# Greasy Helices, Exposed Backbone: Mutations in a Minibinder Against an MftR Domain

The target was the MftR C-terminal domain-containing protein from an Acidimicrobiales bacterium, and its site posed a mixed chemical problem. Much of the surface was nonpolar, built from proline, valine, isoleucine, leucine and alanine on helices. Such a surface rewards greasy side chains that fit it. Tyrosines and a glutamine added polar groups, and glycines left stretches of backbone with no side chain to cover them. A binder had to bury oil against oil without stranding its own charges.

Everything described here, structures and outcomes alike, was computed; nothing was tested in an assay.

Target sequence: MSERTFFRYFTTKEQAALDPLVEWIDGIVSAIEDAPYTVPLFETATRLIDQGKDDAFPFGPEQVQAGILYYAYPEMQLAFSANMETFRSRVIDQVAARTGTQPHDAFPRALGSAMSAAMLGVIEAWLLGGCQDDLWDLVAHVLVQAGDQLVRPVPRSG

Starting binder sequence: MSRRRRYSRETLSEQFDILEEVLEDLGLDDVLDYVREEREVFRETGEMSDDVYRKVMRRLAER

Predicted complex (target, then binder):
């Protein structure tokens, strides 16, 4: 990889291409943080996905460009992962607060980490599809699939 | 078919420039040749095939 080509694409232009995705994720996490603790996290996420479709996330050339750079240069993956780490920490805090546990406890760390990783995976699948799918539809579809695969019959409470 | 914004010839031309530059930098001649063929079609039609990005991103991810 040419250092010159890498430098040209990891300047202000590359930062601008990532910002809409970072802002989009920040909006989701912020809405979770603002929601009443009595509202399940999946319900808040589902409602935001439906509302966000009305706000028209731009599927412009900037997102496609970011995807190309993300897969062309490992340094781009590292930069995006640093942003995702911040969101992971915030989701961990929210899971802990809603379940009466602490951020260092196993459950909120495991669940918050899994939710953050799932969001990254959805974004990557969207990029690998060429940014042609509706990103909100992909997130909604994956949430339904995760529910079907990960939820078992409700155990007895006693 | 997904809902997509239409992009100007100038915008699509800039996207082809980036694709070619990245693929040349990485030495991925097979997909670079494909992109160049698709760029000739774009010059005549004003449109970029939906498959261009998908093929390029998948090829990059498989490295």

The binder was a minibinder of 63 residues. Its first and third helices carried most of the modelled interface, helped by a loop at each end. On helix 1, I18, L19, V22 and L26 lay against the target's Q65, I68, A72 and Y73, while D25 hydrogen-bonded to the target's Y73. On helix 3, Y53, M57 and L60 covered the target's V64, I68 and Y71, and R54 sat against its G129. The starting design was the first incumbent, and each variant was compared with the incumbent of its moment.

## D51Q

The variant D51Q, on helix 3, was predicted to be neutral, so the starting design remained the incumbent. D51 had made only slight contact with the target's Q132, and Q51 made no lasting contact at all. Nearby, the side chain of the binder's R54 picked up a hydrogen bond to the backbone of the target's G129. The likely reason for the flat result is that position 51 sat at the margin, where losing a charge cost little.

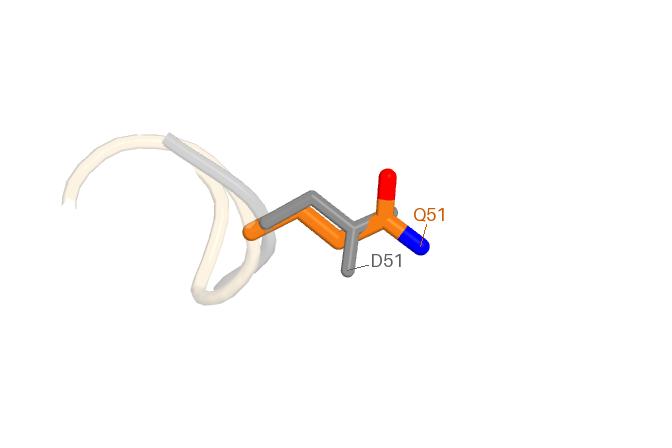
Close-up of D51Q, with the old side chain gray and the new one orange; no target residue, which would be blue, is close enough to be drawn. These views use one predicted model apiece and draw its polar contacts as dashes; the text counts only contacts that most of the models share.

## D50H

One residue earlier on the same helix, D50H was also predicted to be neutral, and the incumbent stood. D50 had used its own backbone to hydrogen-bond to the target's Q132, and it packed there too. H50 kept the packing and made its hydrogen bond through the side chain instead. One polar link had replaced another, which may be why the predicted binding hardly moved.

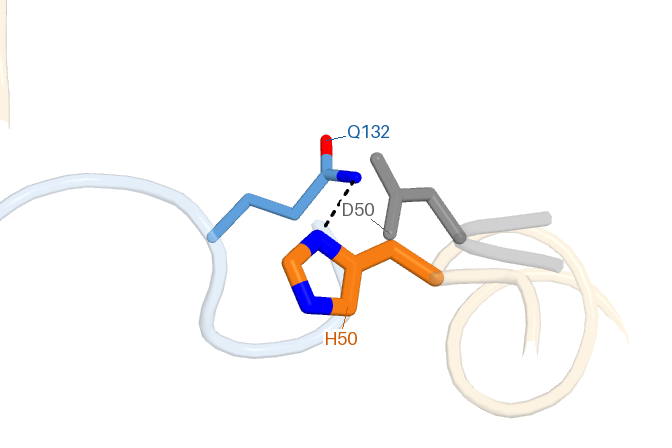
Close-up of D50H beside the target's Q132.

## Y7F

Y7F, in the loop before helix 1, removed a single hydroxyl group. It was predicted to be neutral and was not carried forward. The Y7 side chain had hydrogen-bonded to the backbone of the target's F59 while its ring lay on P61. F7 lost that bond but kept P61 and added contact with G60. The aromatic ring probably did most of the work here, with the hydroxyl close to dispensable.

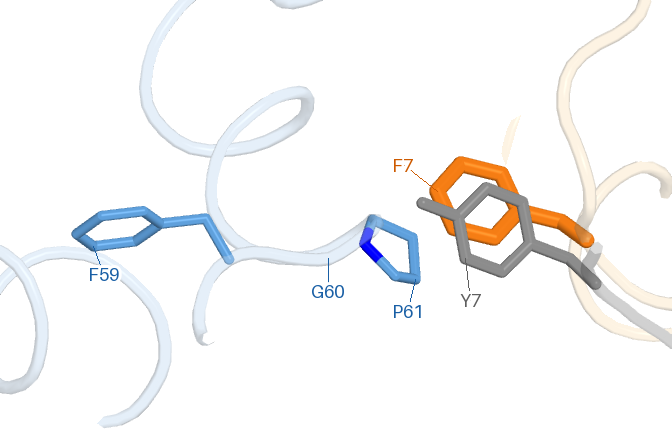
Close-up of Y7F beside the target's F59, G60 and P61.

## D25Y

On helix 1, D25Y was predicted to be deleterious, and the incumbent stayed in place. D25 had hydrogen-bonded to the target's Y73 and rested against its M1. Y25 only grazed Y73, and the binder's neighboring V22 lost its own packing on that same tyrosine. A plausible reading is that the site favored a compact, acidic hydrogen-bonding group over a large ring.

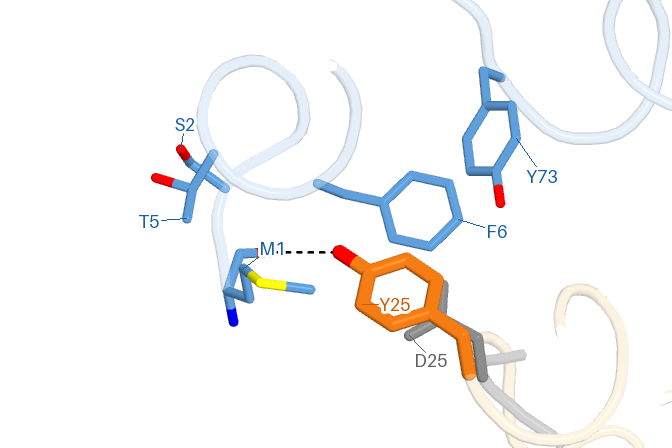
Close-up of D25Y beside the target's M1, S2, T5, F6 and Y73.

## I18L

Further back on helix 1, I18L was predicted to be beneficial, by a plain margin, and it became the new incumbent. The direct contacts gave little away: I18 had packed on the target's Y9 and Q65, and L18 did the same. The one recorded gain was at a distance, where the binder's V56 came to rest on the target's I68. Leucine and isoleucine are equally greasy and differ only in shape, so a subtle improvement in fit is a reasonable guess, though the contacts don't prove it.

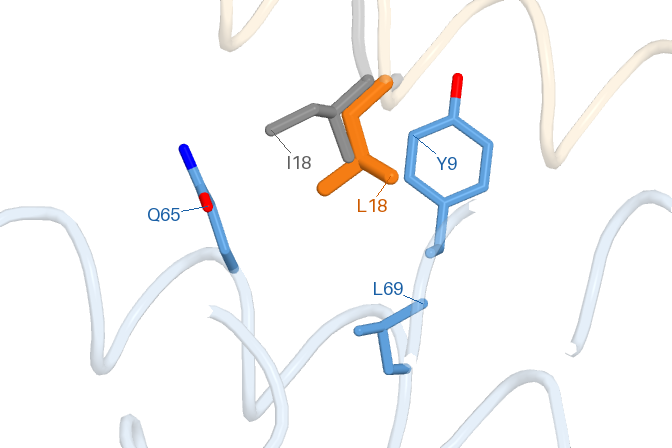
Close-up of I18L beside the target's Y9, Q65 and L69.

## M57L

With L18 now in place, M57L on helix 3 was predicted to be deleterious, and the I18L design remained the incumbent. M57 had reached across the target's V64, G67, I68, L127 and L128. L57 held only G67 and I68, and the binder's V56 lost its packing on I68. Both side chains are nonpolar, so the difference probably lay in reach: methionine is longer and more flexible than leucine.

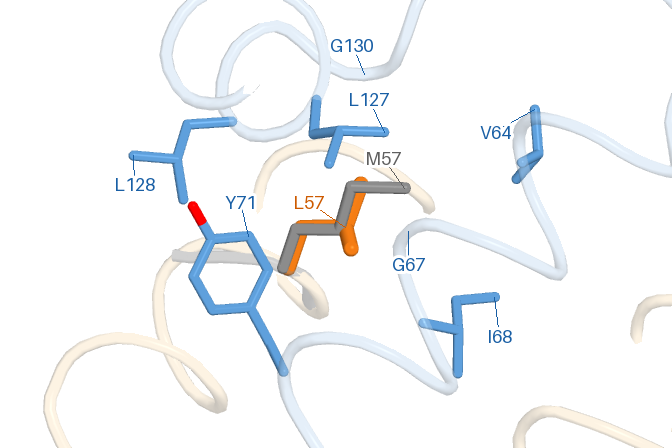
Close-up of M57L beside the target's V64, G67, I68, Y71, L127, L128 and G130.

## D25Y, on the I18L background

The same mutation was then tried beside L18. D25Y was again predicted to be deleterious, and the incumbent did not change. In this background the D25 side chain hydrogen-bonded both to the target's Y73 and to the backbone of its S2. Y25 packed on Y73 but made neither hydrogen bond, and V56 lost its contact with I68. Ring-against-ring packing apparently did not make up for the lost polar links.

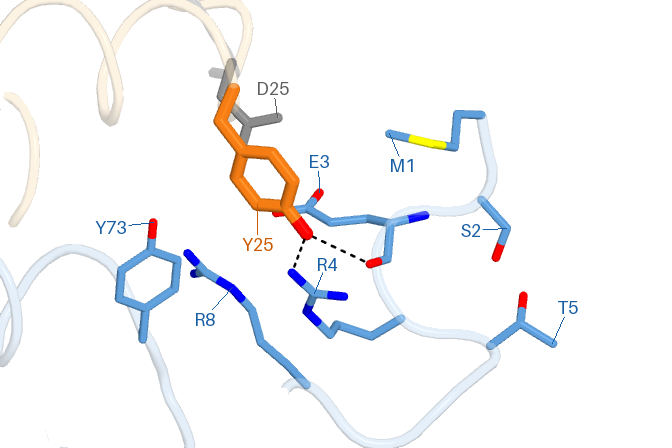
Close-up of D25Y beside the target's M1, S2, E3, R4, T5, R8 and Y73.

## R63F

R63F, at the binder's C-terminal end, was predicted to diminish binding, so R63 was kept. The arginine side chain had hydrogen-bonded to the backbone of the target's A72. F63 cannot form such a bond through its side chain, and it settled against nothing on the target. The loss of that polar link, with no greasy contact in exchange, is the likely cause.

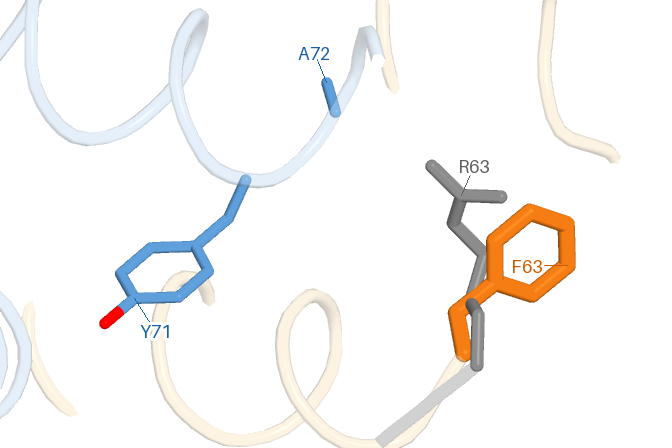
Close-up of R63F beside the target's Y71 and A72.

## E21K

E21K reversed a charge on helix 1. It was predicted to be neutral, and the incumbent went forward unaltered. E21 had formed a salt bridge with the target's R8, along with a hydrogen bond to Y9 and packing against it. K21 formed its salt bridge with the target's E14 instead, hydrogen-bonded to the backbone of Y9, and packed on Y9 and F10. With target charges of both signs within reach, either residue could find a partner, which would explain the even result.

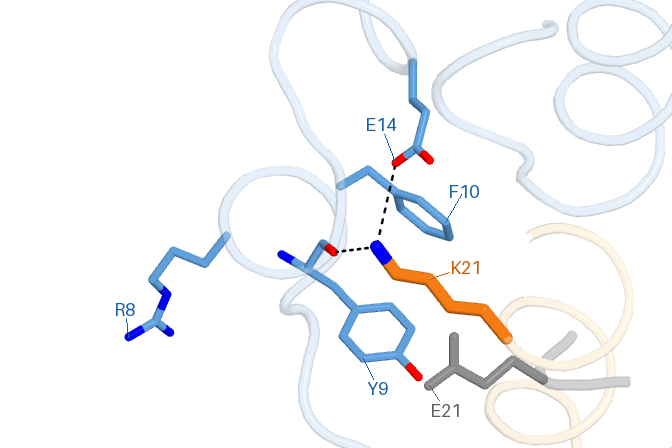
Close-up of E21K beside the target's R8, Y9, F10 and E14.

## M57Y

Back on helix 3, M57Y was predicted to be deleterious, and M57 stayed. Y57 still packed on G67, I68, L127 and L128, reached Y71 as well, and sent side-chain hydrogen bonds to the backbone of the target's V64 and I68. L18 also gained contact with I68, and Y53 with G130. Against that, the packing on V64 disappeared, R54 lost G129, V56 lost I68, and R58 lost its hydrogen bond to the backbone of L128. A rigid ring probably fitted less well than methionine's flexible chain, and the neighbors seem to have paid for it.

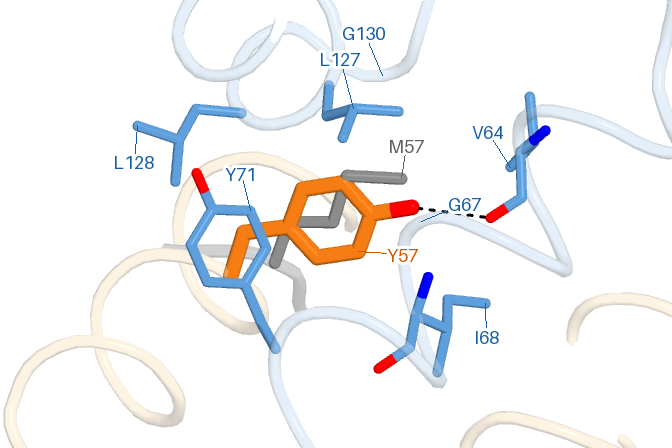
Close-up of M57Y beside the target's V64, G67, I68, Y71, L127, L128 and G130.

## V22L

V22L, in the middle of helix 1, was predicted to be deleterious and was left behind. V22 had packed on the target's I68 and Y73. L22 kept Y73 but exchanged I68 for A72. Around it, D25 lost its hydrogen bond to Y73, L26 lost A72, and V56 lost I68. Leucine is no less greasy than valine, so its extra bulk is the likelier culprit, perhaps by crowding a tightly packed stretch.

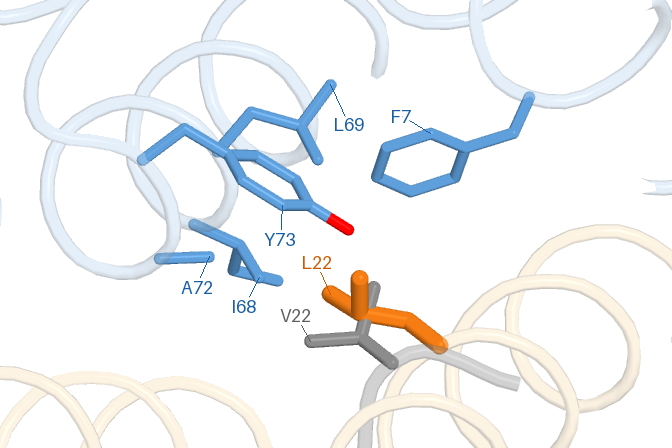
Close-up of V22L beside the target's F7, I68, L69, A72 and Y73.

## D25I

At position 25, D25I was predicted to be strongly deleterious, and the incumbent kept its aspartate. D25's hydrogen bonds to Y73 and to the backbone of S2 both vanished, leaving I25 to pack on the target's M1. Isoleucine's side chain is entirely nonpolar and cannot hydrogen-bond, so it could replace neither link. That is the probable reason for so large a predicted loss.

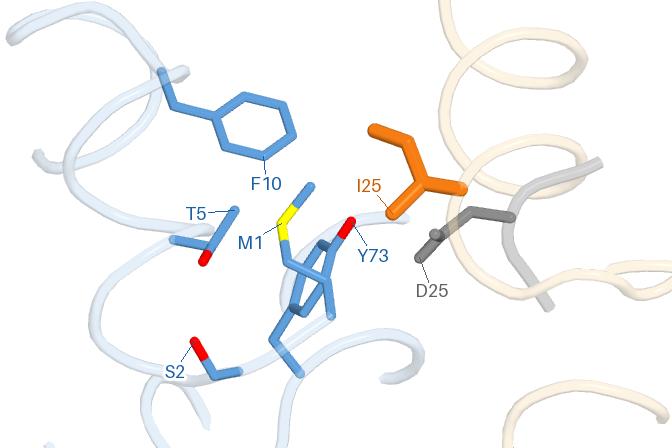
Close-up of D25I beside the target's M1, S2, T5, F10 and Y73.

## M57W

M57W was predicted to be deleterious, and the incumbent carried on with methionine. W57 packed on Y71 and L128 but gave up V64, G67, I68 and L127. R54, V56 and R58 also lost their contacts with G129, I68 and the backbone of L128. At the binder's other end, M1 and R3 found new contacts with the target's H141, D134 and D137. Tryptophan's bulk was probably too much for the space that methionine had filled, and the new contacts did not compensate.

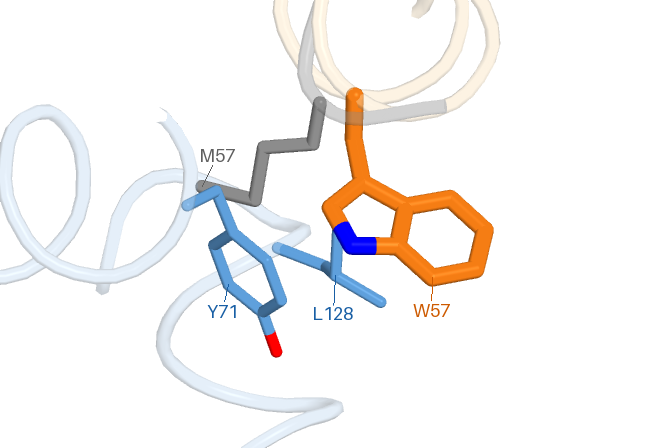
Close-up of M57W, with the old binder laid onto the new pose, beside the target's Y71 and L128.

## D50S

D50S, at the start of the helix 3 interface, was predicted to be deleterious, so D50 remained. The contacts don't explain this one. In the I18L design D50 only brushed the target's Q132, whereas S50 packed on it, which on paper looks like a gain. Whatever caused the predicted loss, it was not visible at the interface.

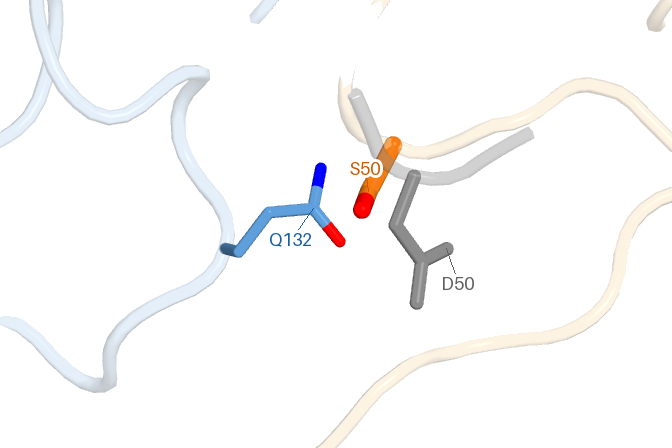
Close-up of D50S beside the target's Q132.

## M57D

M57D put a negative charge at the center of the helix 3 contact. It was predicted to be strongly deleterious, and the incumbent was unchanged. D57 kept L128 and touched Y71, but V64, G67, I68 and L127 were lost. V56 and L60 both came away from I68, and R58 lost its bond to the backbone of L128. New contacts from R3, R4 and Q15 to D134, Q132 and V64 did not rescue the prediction. A short, charged side chain is a poor match for a greasy surface, and that is the simplest explanation.

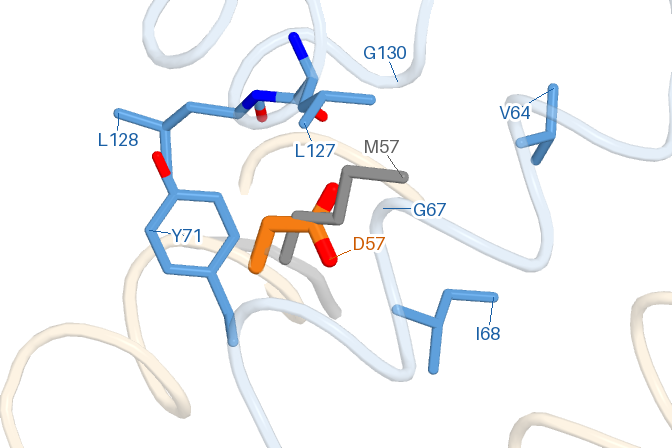
Close-up of M57D beside the target's V64, G67, I68, Y71, L127, L128 and G130.

## L26R

Near the end of helix 1, L26R was predicted to be deleterious, and the leucine was retained. L26 had packed on the target's A72; R26 made only glancing contact with Y71 and A72. The binder's R63 lost its hydrogen bond to the backbone of A72, while Y7, L18 and V22 gained contacts with G60, I68 and A72. Placing a positive charge where a greasy side chain had been packed probably outweighed those gains.

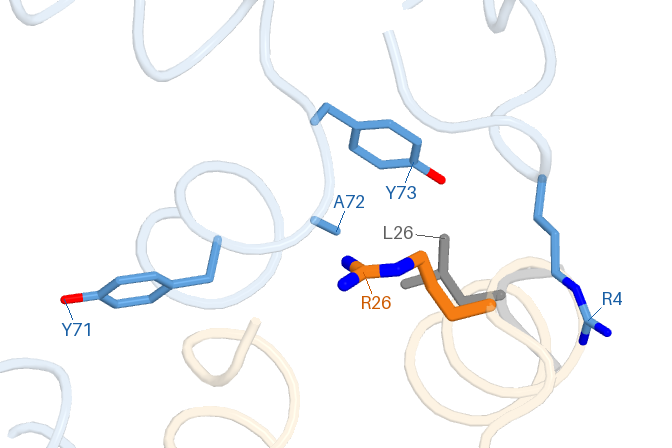
Close-up of L26R beside the target's R4, Y71, A72 and Y73.

## R58Y

R58Y, on helix 3, was predicted to be neutral, and the incumbent held. R58 had packed on the target's L128 and hydrogen-bonded to its backbone; Y58 kept only the packing. The whole binder also shifted on the target. L18 gained I68, while R54, V56 and M57 lost G129, I68 and V64. Why so much rearrangement left the predicted binding level is not clear from the contacts.

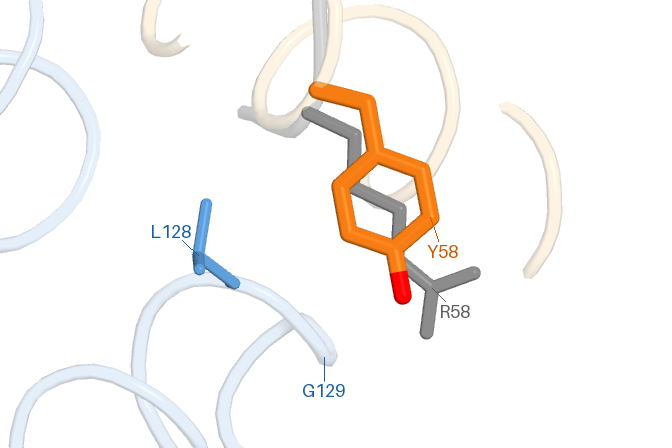
Close-up of R58Y beside the target's L128 and G129.

## R54L

R54L, also on helix 3, was predicted to boost binding by a large margin, and I18L/R54L became the incumbent. The direct contact was the same before and after: R54 had packed on the target's G129, and so did L54. Elsewhere Q15 gained V64, and L18 gained I68 and L69, while V56 lost I68 and M57 lost V64 and L127. One plausible reason is that leucine could pack there without a positive charge being partly buried.

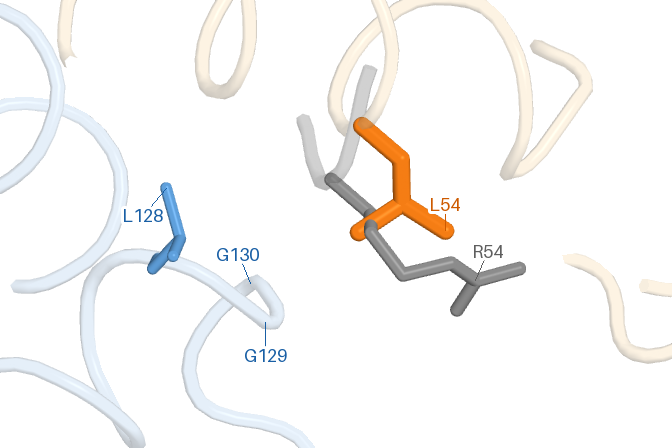
Close-up of R54L beside the target's L128, G129 and G130.

## M57L, on the I18L/R54L background

Position 57 was revisited with L54 in place. M57L was predicted to be strongly deleterious, and I18L/R54L remained the incumbent. M57 had packed on G67, I68, Y71 and L128; L57 kept only G67 and I68. The binder shifted, and T11, Q15 and L18 lost P61, V64 and I68. V56 and L60 gained I68, and R63 hydrogen-bonded to the backbone of Y71, without making up the difference. Leucine's shorter reach again offers the likeliest explanation.

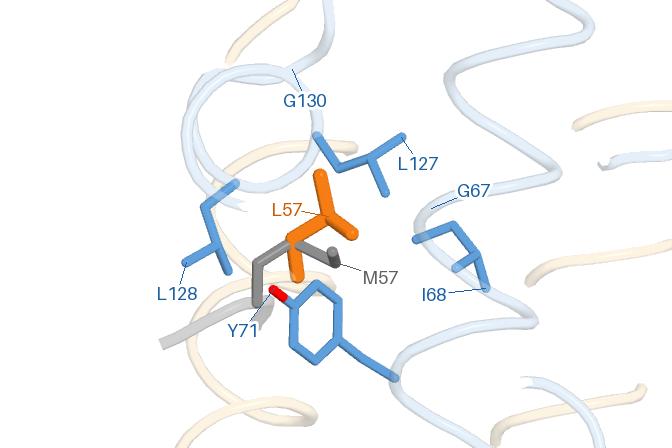
Close-up of M57L beside the target's G67, I68, Y71, L127, L128 and G130.

## The best design overall

The best design was I18L/R54L, predicted to bind far better than the starting design. I18L was predicted to help on its own. R54L was tried only with L18 already present, so its large predicted benefit is known only in that setting.

Final binder sequence: MSRRRRYSRETLSEQFDLLEEVLEDLGLDDVLDYVREEREVFRETGEMSDDVYLKVMRRLAER

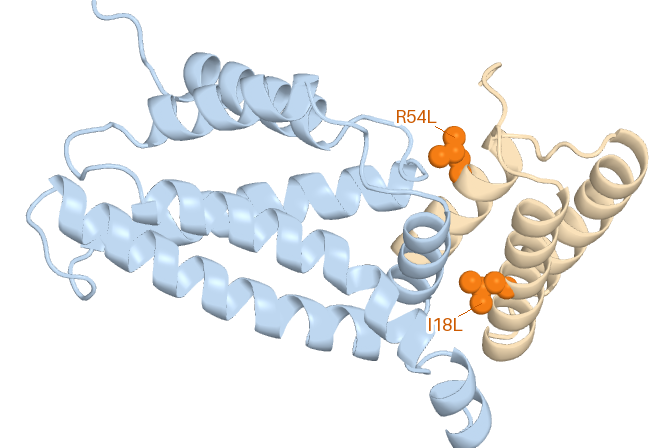
The whole final complex, with the target in pale blue, the binder in pale orange, and the side chains that differ from the start shown as orange spheres.

## What this target wants from a binder

The predictions favor a greasy core with a few well-placed polar links at its edges. On helix 3, position 57 was the most thoroughly explored, and methionine was favored over everything tried. Leucine, tyrosine, tryptophan and aspartate were all predicted to weaken binding, with aspartate and the second leucine trial faring worst. A long, flexible, nonpolar side chain seems to suit the target's G67, I68 and L128. At position 54, facing G129, the predictions favor leucine over arginine.

Helix 1 calls for leucine at 18, valine at 22 and leucine at 26, set against the target's I68, A72 and Y73. Greasiness alone is not enough: leucine at 22 was predicted to hurt, as was arginine at 26.

Two polar positions deserve protection. Aspartate at 25 links to the target's Y73, and neither tyrosine nor isoleucine was a predicted match for it. Arginine at 63 reaches the exposed backbone of A72, which phenylalanine could not do.

Other positions looked more forgiving in the backgrounds where they were tried: phenylalanine at 7, lysine at 21, glutamine at 51 and tyrosine at 58 were all predicted to be neutral. Position 50 accepted histidine but not serine, for reasons the contacts leave open.

The things to avoid, then, are charge in the greasy center, bulky rings at 57, and nonpolar replacements for the aspartate at 25 or the arginine at 63.